Minibinder design against ribosomal RNA small subunit methyltransferase H

The target was ribosomal RNA small subunit methyltransferase H from a Gemmatimonadota bacterium.

Target sequence: MSSYHEPVMGKEVLDLMCPAEDGLYLDGTVGGGGHSRMILESSEKCRVIAVDRDPEALDEARRVLADHRSRVRFVSSRFDRAVLDPEIRDGGLDGVLLDLGVSSHQIDSDDRGFTFRRGVKLDMRMDAEGPDATTFLAEASEEELTHVFRDFGDEPRARRLAREIVKRRVKEPLESSDDLVAAMTVSLGHSPSIKKKARIFQSVRIAVNEEIEALETGLPALRDVMKAGGVMTVIAYHSVEDRAVKSAFREWSRACVCPAELPACMCRGHALGKTLTRKVIRPTDEEVKSNPRARSARLRAWRRAA

Starting binder sequence: NKFNKKLLEDKNILMQMIADAETAKEMIKDAKKFIKFIKDYDKATKGKKKGYPKKMIKFAKDFLKEIKKEDK

Predicted starting complex, target first:
């Protein structure tokens, strides 16, 4: 068994979830089945609902989990739409796991502009649905582009880049990776570094695929189908994902979410649960050494209250 | 095609690592570690995953050359 198939931070996930002998667990991003296998092997009677949007990932997971087939059910879905499944909706989950890598939902074109290689068409769609990156750059408002570059790309000059894109698209749509890099060059006054290119291209990918929107929708939906005492664990791989998870868990852990100026609490009036990870958990140096894919992993966990 | 999807997935992982890196030196180290990981995977599978390991190694090496060029 090669380290290529080892689940990222599998020990830490199990320690936080502490699977009950007869518990029901959702793996919202089953991928190759590594985390689900660890959960299933932790007890003889626990069950897993294994979700993935990629049918090839589900095929691999069926092979990997074959020895446990009576205790696992496979669902083809995005994790943010998983609650449309009746068993997930009504099941009372003892735990939820999300491993937020980009891997299992990639589209099979050469790279569809996910990288900033020269002359690559700007598509960036993971599942070939909805507007591609060319359409997004052509139609998004200056304010939306500014938000994407600032909040998803950490770009200090986000408004300047947004204005340059709006200016350019009036004459000719931005259709290739070279067009986006050219807009960045004008905005900066010099050729962008590889790091800046990677961050801006990532920000457009996040917007096109609604990656943060999926978290904003999916996390509360999955929270709401968990049992009291259930644990949600999320592995993020970049700061934008991690900030969204941290913010959600912080919000859910507050007893009062009213505006400060109100004389009495008019909101739900109680915490929905508490974070188990005040400090984000990173993989061990040993894990990163044997599996460099774990390098950027950030693990957070949250427990639902009674 | 499973191998084509795996290749695209790993290209995106490398790009995320580059976006997360603080320095060119860190980017170079990350790319080298990734190349070694794919080489070790190729050896452990005795080359039975033809196409994928070689294509990914070539992509990462080409990208490493661009990082080093920019660092100068």
């Amino acid at each position: 068994m090669s380290s290529y198939h080892e689940p990222v931070m599998g020990k830490e996930v199990l320690d936080l979830m502490c699977p009950a002998e007869d518990g029901l667990y959702l793996d919202g991003t089953v991928g190759g089945g590594g985390h689900s296998r660890m959960i299933l092997e932790s007890s003889e009677k626990c069950r897993v609902i294994a979700v993935d949007r990629d049918p090839e990932a589900l095929d691999e997971a069926r092979r990997v989990l074959a020895d446990h087939r009576s205790r696992v059910r496979f669902v083809s879905s995005r994790f943010d739409r998983a609650v449309l499944d009746p068993e997930i909706r009504d099941g009372g989950l003892d735990g939820v796991l999300l491993d937020l890598g980009v891997s299992s939902h990639q589209i099979d074109s050469d790279d569809r502009g996910f990288t900033f290689r020269r002359g690559v068409k700007l598509d960036m769609r993971m599942d070939a649905e909805g507007p591609d990156a060319t359409t997004f750059l052509a139609e998004a408002s200056e304010e939306e582009l500014t938000h994407v570059f600032r909040d998803f790309g950490d770009e200090p000059r986000a408004r300047r880049l947004a204005r340059e894109i709006v200016k350019r698209r009036v004459k000719e749509p931005l259709e290739s990776s070279d067009d986006l890099v050219a807009a960045m060059t004008v905005s900066l006054g010099h050729s962008p570094s590889i790091k800046k290119k990677a961050r801006i291209f990532q920000s457009v990918r996040i917007a096109v695929n609604e990656e943060i929107e999926a978290l904003e929708t999916g996390l509360p939906a999955l929270r709401d189908v968990m049992k009291a005492g259930g644990v949600m664990t999320v592995i993020a791989y970049h700061s934008v994902e991690d900030r969204a998870v941290k913010s959600a868990f912080r919000e859910w852990s507050r007893a009062c979410v009213c505006p400060a100026e109100l004389p009495a609490c008019m909101c739900r009036g109680h915490a929905l649960g508490k974070t188990l990870t005040r400090k984000v958990i990173r993989p061990t140096d040993e894990e990163v050494k044997s599996n460099p894919r774990a390098r950027s992993a950030r693990l957070r966990a949250w427990r639902r209250a009674a | 095609n499973k191998f084509n999807k795996k290749l695209l997935e790993d290209k995106n992982i490398l790009m995320q690592m580059i976006a997360d890196a603080e320095t060119a030196k860190e980017m170079i180290k990350d790319a080298k570690k990734f190349i070694k990981f794919i080489k070790d995977y190729d050896k452990a599978t005795k080359g039975k995953k033809k196409g994928y390991p070689k294509k990914m190694i070539k992509f990462a090496k080409d990208f490493l050359k661009e990082i080093k060029k920019e660092d100068k």

All structures and binding outcomes described here were predicted by computation, and none was measured.

Candidate 1. The starting binder received p.Ile13Val in helix 1, with p.Phe59Tyr and p.Phe63Tyr in helix 3. It had no reliable placement on the target, so the old residues had no assignable contacts. The candidate ranked about level, and the start remained the working design. In the new model, Val13 lay against target Arg293, Tyr59 hydrogen-bonded to target Thr115, and Tyr63 met target Phe116 and the Arg117 backbone. These contacts brought no evident advantage.

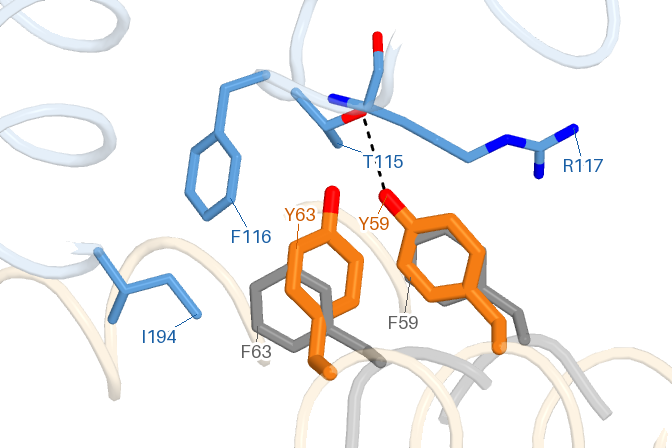
Binder changes p.Phe63Tyr and p.Phe59Tyr, with old side chains gray, new ones orange, and target Thr115, Phe116, Arg117 and Ile194 blue. The close-ups each come from a single predicted structure, whose polar contacts are dashed; only those that persist from model to model count as bonds in the text.

Candidate 2. The changes p.Gln16Ser, p.Phe37Trp and p.Ile67Leu altered one residue in each binder helix, none with known partners. The ranking was essentially unchanged, and they were dropped. This binder could not be placed reliably either, leaving no contacts to interpret.

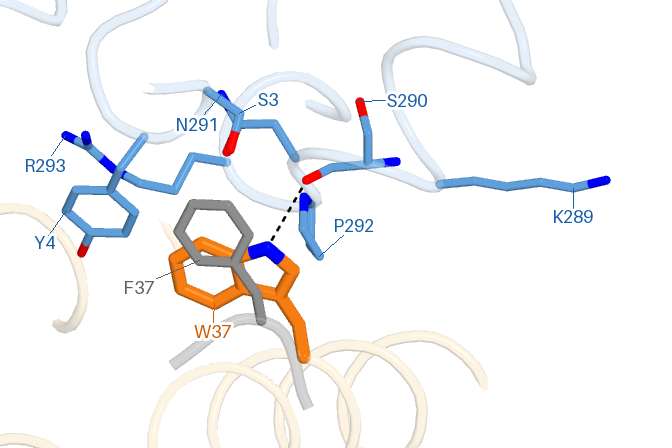
Binder p.Phe37Trp with target Ser3, Tyr4 and Lys289 through Arg293.

Candidate 3. Tyrosines entered binder helices 1 and 2 through p.Lys2Tyr, p.Ala19Tyr and p.Glu26Tyr, again at positions without assigned contacts. The result was a poorer predicted binder than the start and was discarded. Its position also stayed uncertain, so contacts could not explain the loss.

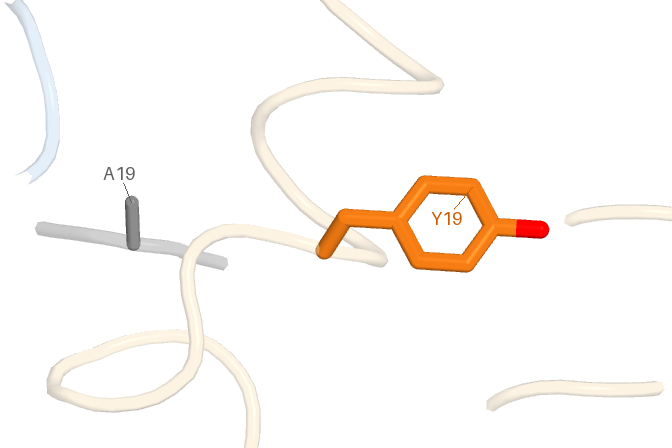
Binder p.Ala19Tyr, with the old binder overlaid on the new pose and no target residue near enough to draw.

Candidate 4. Helix 1 of the still unplaced binder received p.Glu9Gln and p.Gln16Asn. This candidate ranked higher and became the working design. It had a defined placement, in which Asn16 hydrogen-bonded to target Gln202 and Gln9 grazed target Ser103 and Arg293. The shorter amide at position 16 may have suited the spacing to Gln202, although removing the charge at position 9 could also have mattered.

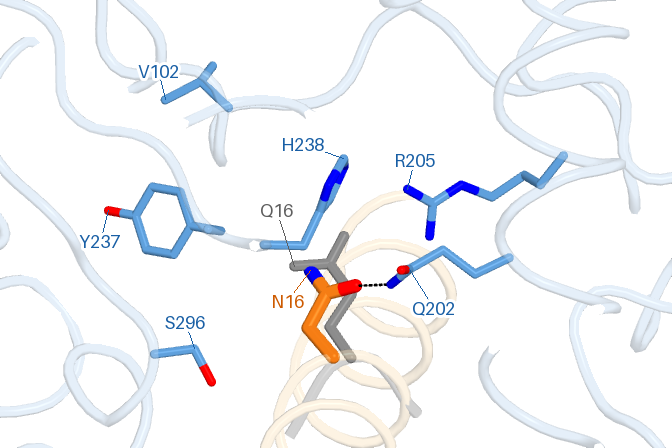
Binder p.Gln16Asn with target Val102, Gln202, Arg205 and Tyr237.

Candidate 5. The change p.Ile13Val was paired with p.Glu70Arg in helix 3. Binder Ile13 had rested on target Arg293, while Glu70 had touched target Ser193 and Ile194 and hydrogen-bonded to the latter's backbone. The pair was computed to be unfavorable and was not kept. The binder no longer had a dependable placement. A smaller residue at 13 may have given up useful packing, or arginine may have failed to replace glutamate as a hydrogen-bond acceptor.

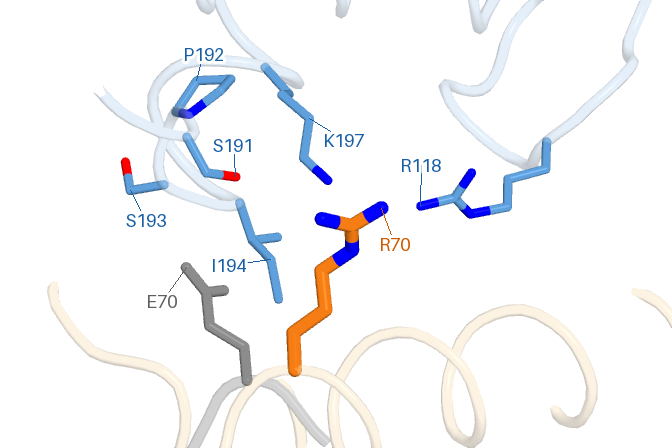
Binder p.Glu70Arg with target Arg118, Ser193, Ile194 and Lys197.

Candidate 6. Helix 1 took p.Asn12Ile, p.Ile13Phe and p.Asp20Glu. Binder Asn12 had only brushed target Phe114, Met126 and Arg205, Ile13 had contacted target Arg293, and Asp20 had formed salt bridges with target Arg282, Arg295 and Arg298. The set gave a predicted gain and was carried forward. Ile12 now packed against target Phe114, and Phe13 reached target Gly101 and Tyr237 as well as Arg293. Glu20 kept the Arg298 bridge, lay against target His238 and hydrogen-bonded to the side chain and backbone of target Ser239. Added nonpolar surface and a longer acidic side chain were both plausible contributors, but no change was tested alone.

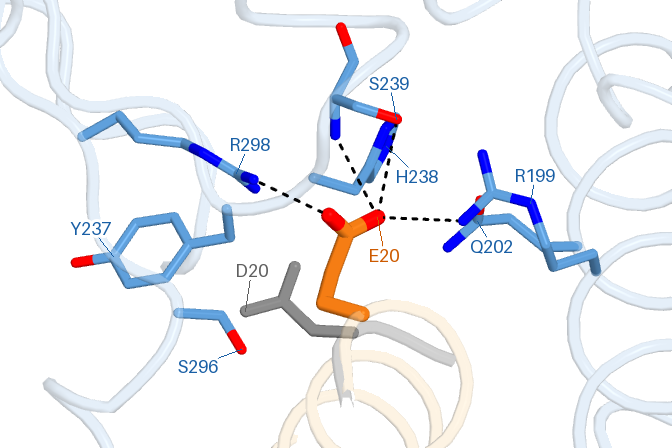
Binder p.Asp20Glu with target His238, Ser239 and Arg298.

Candidate 7. In helix 3, p.Glu66Gln neutralized a residue that had packed against target Ile194 and formed a salt bridge with target Lys197. The change was computed to be roughly neutral, and the working design kept Glu66. Gln66 preserved the packing without the bridge, suggesting that this charge pair contributed little.

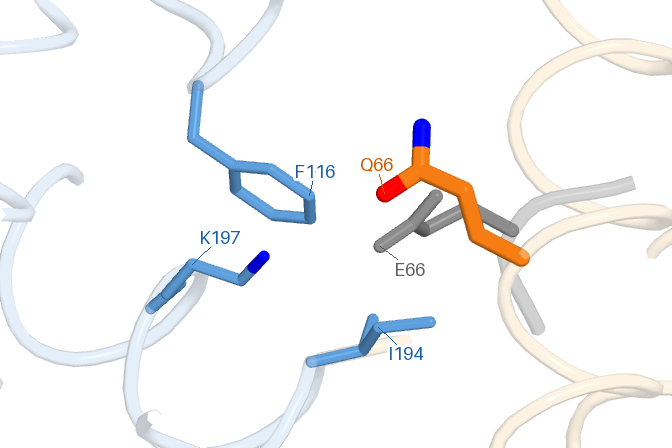
Binder p.Glu66Gln with target Phe116, Ile194 and Lys197.

Candidate 8. The single change p.Leu8Arg replaced a helix 1 leucine that had rested on target Phe114. The candidate ranked lower, so leucine stayed. Arg8 instead contacted target Ile107 and hydrogen-bonded to its backbone. That polar bond apparently did not repay the loss of nonpolar packing against the aromatic ring.

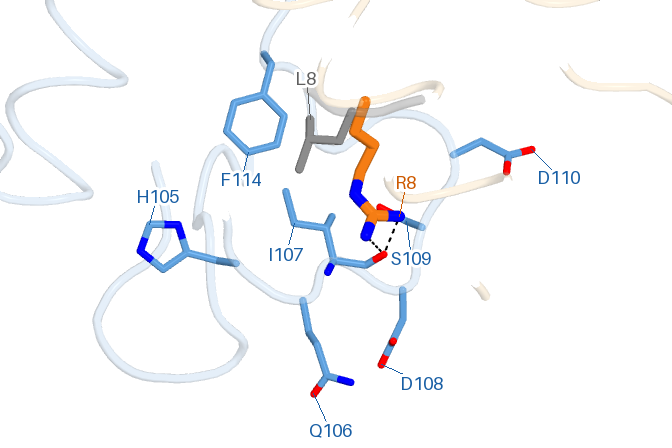
Binder p.Leu8Arg with target Gln106, Ile107, Asp108 and Phe114.

Candidate 9. This candidate combined p.Ile12Glu, p.Glu20Asp and p.Phe37Leu. Binder Ile12 had touched target Phe114, Glu20 had engaged target His238, Ser239 and Arg298, and Phe37 in helix 2 had lain against target Tyr4 and Pro292. A large predicted loss followed, and the changes were rejected. No trustworthy placement remained. A charge beside Phe114, a shorter reach toward Ser239 and the missing ring at binder position 37 could each have contributed.

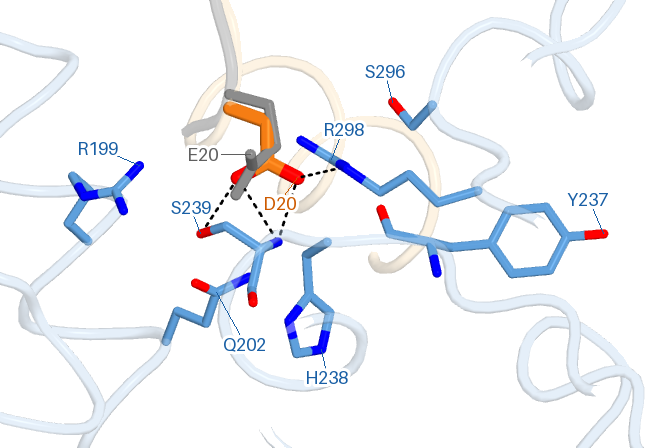
Binder p.Glu20Asp with target His238, Ser239 and Arg298.

Candidate 10. Near the end of helix 1, p.Ala19Trp enlarged a residue that had sat against target Ala198. It was computed to be strongly unfavorable and was not retained. Trp19 touched target Ala198 and Gln202, but binder Asn16 lost its hydrogen bond to Gln202, Ile12 left target Phe114, and Lys11 lost its bond to the target Asp110 backbone. The bulky ring probably displaced the helix from a site that needed a close approach.

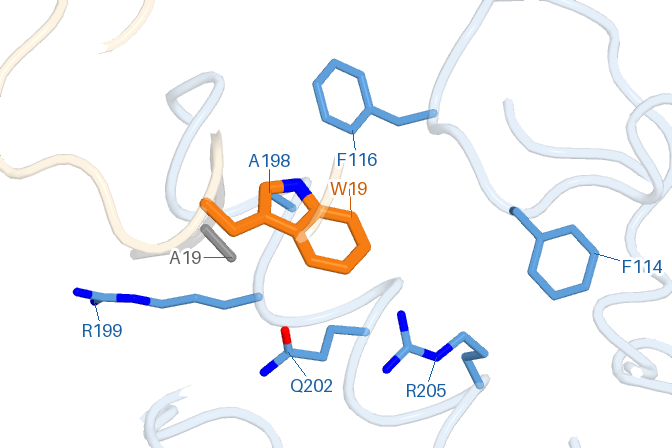
Binder p.Ala19Trp with target Phe114, Ala198, Arg199 and Gln202.

Candidate 11. The binder received p.Asn1Ser at its N terminus and p.Phe34Trp in helix 2. Asn1 had lacked a consistent partner, and Phe34 had rested on target Pro292. This better predicted binder became the working design. Trp34 spanned target Pro292 and Arg293, whereas Ser1 only skimmed target Glu56. Binder Phe37 also gained contact with target Arg293, and Tyr52 with target Tyr4. The broader ring seemed the likelier cause, though the changes were not separated.

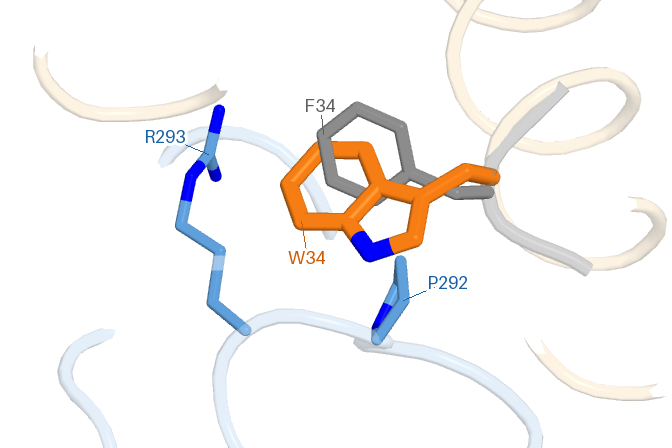
Binder p.Phe34Trp with target Pro292 and Arg293.

Candidate 12. The changes were p.Phe13Tyr and, in helix 3, p.Tyr52Lys. Binder Phe13 had fitted against target Gly101, Tyr237 and Arg293, and Tyr52 against target Tyr4. The candidate ranked far lower and was set aside. Tyr13 kept its predecessor's partners and added a hydrogen bond to the target Val102 backbone, while Lys52 found no stable contact. Binder Lys6 also left target Tyr4, and Lys5 lost its salt bridge to target Asp54. Uncovering Tyr4 may have been costly, or accommodating the new hydroxyl may have shifted helix 1.

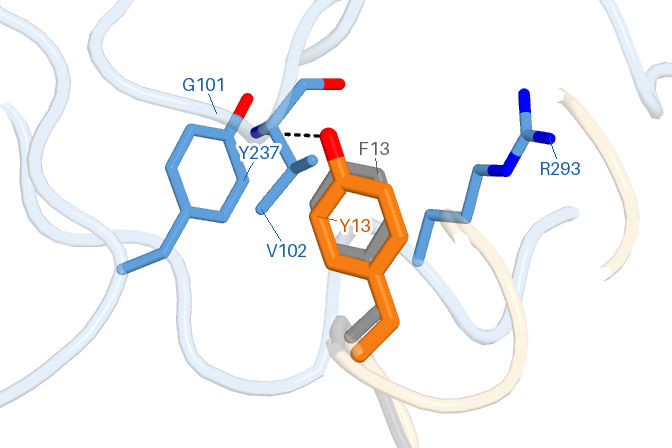
Binder p.Phe13Tyr with target Gly101, Val102, Tyr237 and Arg293.

Candidate 13. In helix 2, p.Lys33Tyr replaced a lysine that had made only glancing contact with target Val288 and Pro292. The change was computed to be favorable and joined the working design. Tyr33 packed against target Val288 and Lys289. Its ring probably offered their aliphatic portions a better surface, and removing a positive charge near Lys289 may also have helped.

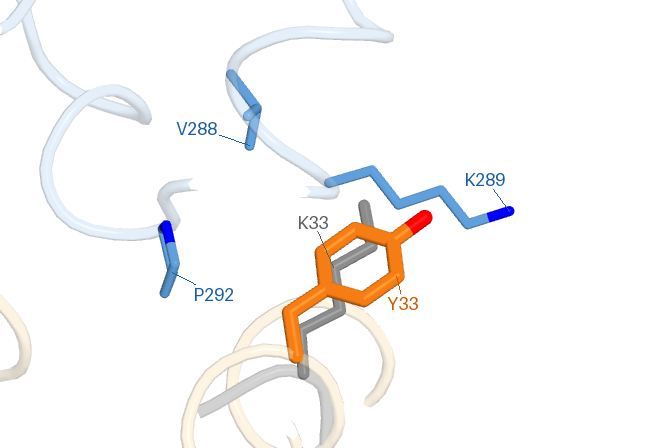
Binder p.Lys33Tyr with target Val288, Lys289 and Pro292.

Candidate 14. Here p.Leu8Arg was combined with p.Phe63Ser. Binder Leu8 had contacted target Phe114, and Phe63 had lain against target Phe116 and Ile194. The outcome was a much poorer predicted binder, and neither change was kept. Arg8 touched target Gln106 and Phe114 and bonded to the Ile107 backbone, while Ser63 traded the nonpolar contacts for a hydrogen bond to target Arg117. Arginine alone had cost less in candidate 8, which suggested an added penalty for removing the Phe63 ring, although the working design had changed in between.

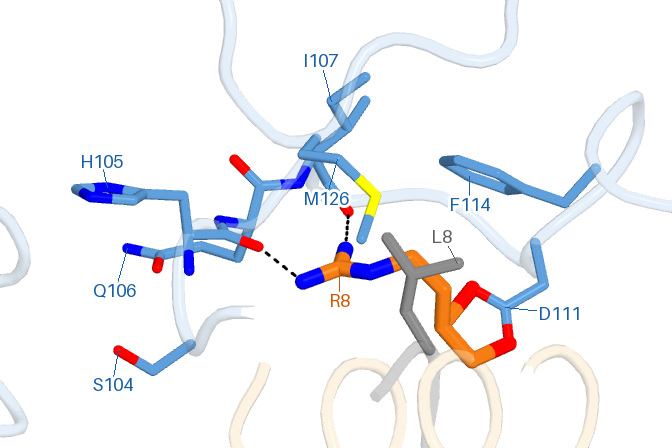
Binder p.Leu8Arg with target Gln106, Ile107, Phe114 and Met126.

Candidate 15. The change p.Tyr41Phe removed the hydroxyl from a helix 2 ring that had leaned on target Tyr4. There was no clear predicted gain or loss, and Tyr41 stayed. Phe41 made the same contact, implying that the hydroxyl was dispensable.

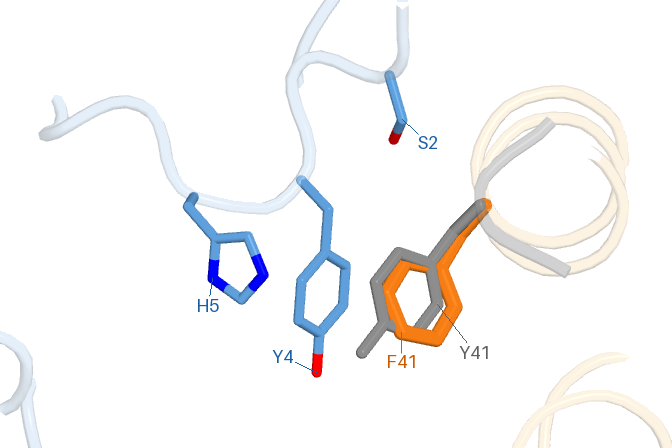
Binder p.Tyr41Phe with target Ser2, Tyr4 and His5.

Candidate 16. Two binder glutamates were replaced through p.Glu20Leu and p.Glu70Gln. Glu20 had engaged target His238, Ser239 and Arg298, and Glu70 had contacted target Ser193 and Ile194. The predicted loss was large, and the working design stood. Leu20 lay against target Arg295 and Ser296 without the former hydrogen bonds or salt bridge, whereas Gln70 retained its packing and backbone bond with Ile194. This pointed to position 20 as the likelier source, without isolating it.

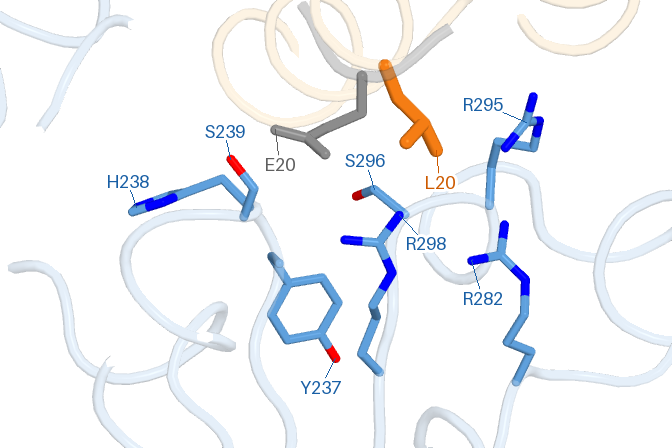
Binder p.Glu20Leu with target His238, Ser239, Arg295, Ser296 and Arg298.

The best design overall was candidate 13, which ranked far higher than the start and had a confidently predicted interface. It carried p.Asn1Ser, p.Glu9Gln, p.Asn12Ile, p.Ile13Phe, p.Gln16Asn, p.Asp20Glu, p.Lys33Tyr and p.Phe34Trp.

Final binder sequence: SKFNKKLLQDKIFLMNMIAEAETAKEMIKDAKYWIKFIKDYDKATKGKKKGYPKKMIKFAKDFLKEIKKEDK

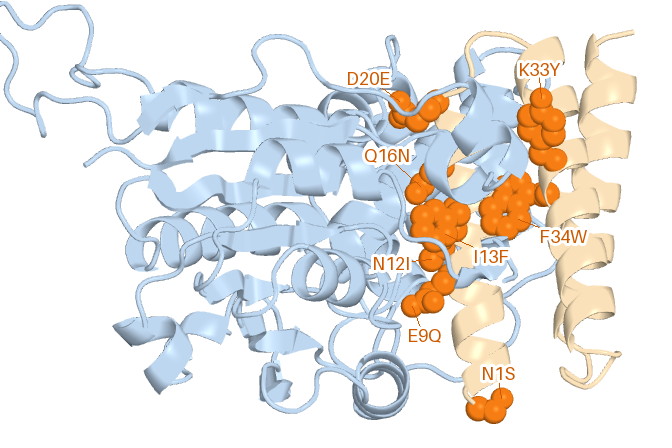
The whole final complex, with the target pale blue, the binder pale orange and side chains differing from the start as orange spheres.

Along binder helix 1, the predictions favored nonpolar side chains at 8 and 12 against target Phe114, phenylalanine at 13 against target Gly101, Tyr237 and Arg293, and a small residue at 19 facing target Ala198. They also favored designs with glutamate at 20, which reached both target Ser239 and Arg298. Asparagine at 16 accompanied the first gain, although its bond to target Gln202 was not among the final contacts. The preferences at 12, 13, 16 and 20 were inferred from combined changes.

On helices 2 and 3, the favored designs placed aromatic rings at binder positions 33, 34 and 37 along target Val288 to Arg293, at 37, 41 and 52 around target Tyr4, and at 63 against target Phe116 and Ile194. Of these, only Tyr33 was shown to give a predicted gain on its own. The binder's hydroxyl at 41 and charge at 66 appeared optional. The predictions disfavored arginine at 8 and tryptophan at 19, along with combinations that shortened or removed the acid at 20, reversed the charge at 70, or took away the rings at 37, 52 or 63. New hydrogen bonds repeatedly failed to rescue candidates that gave up packing on the target's aromatic residues.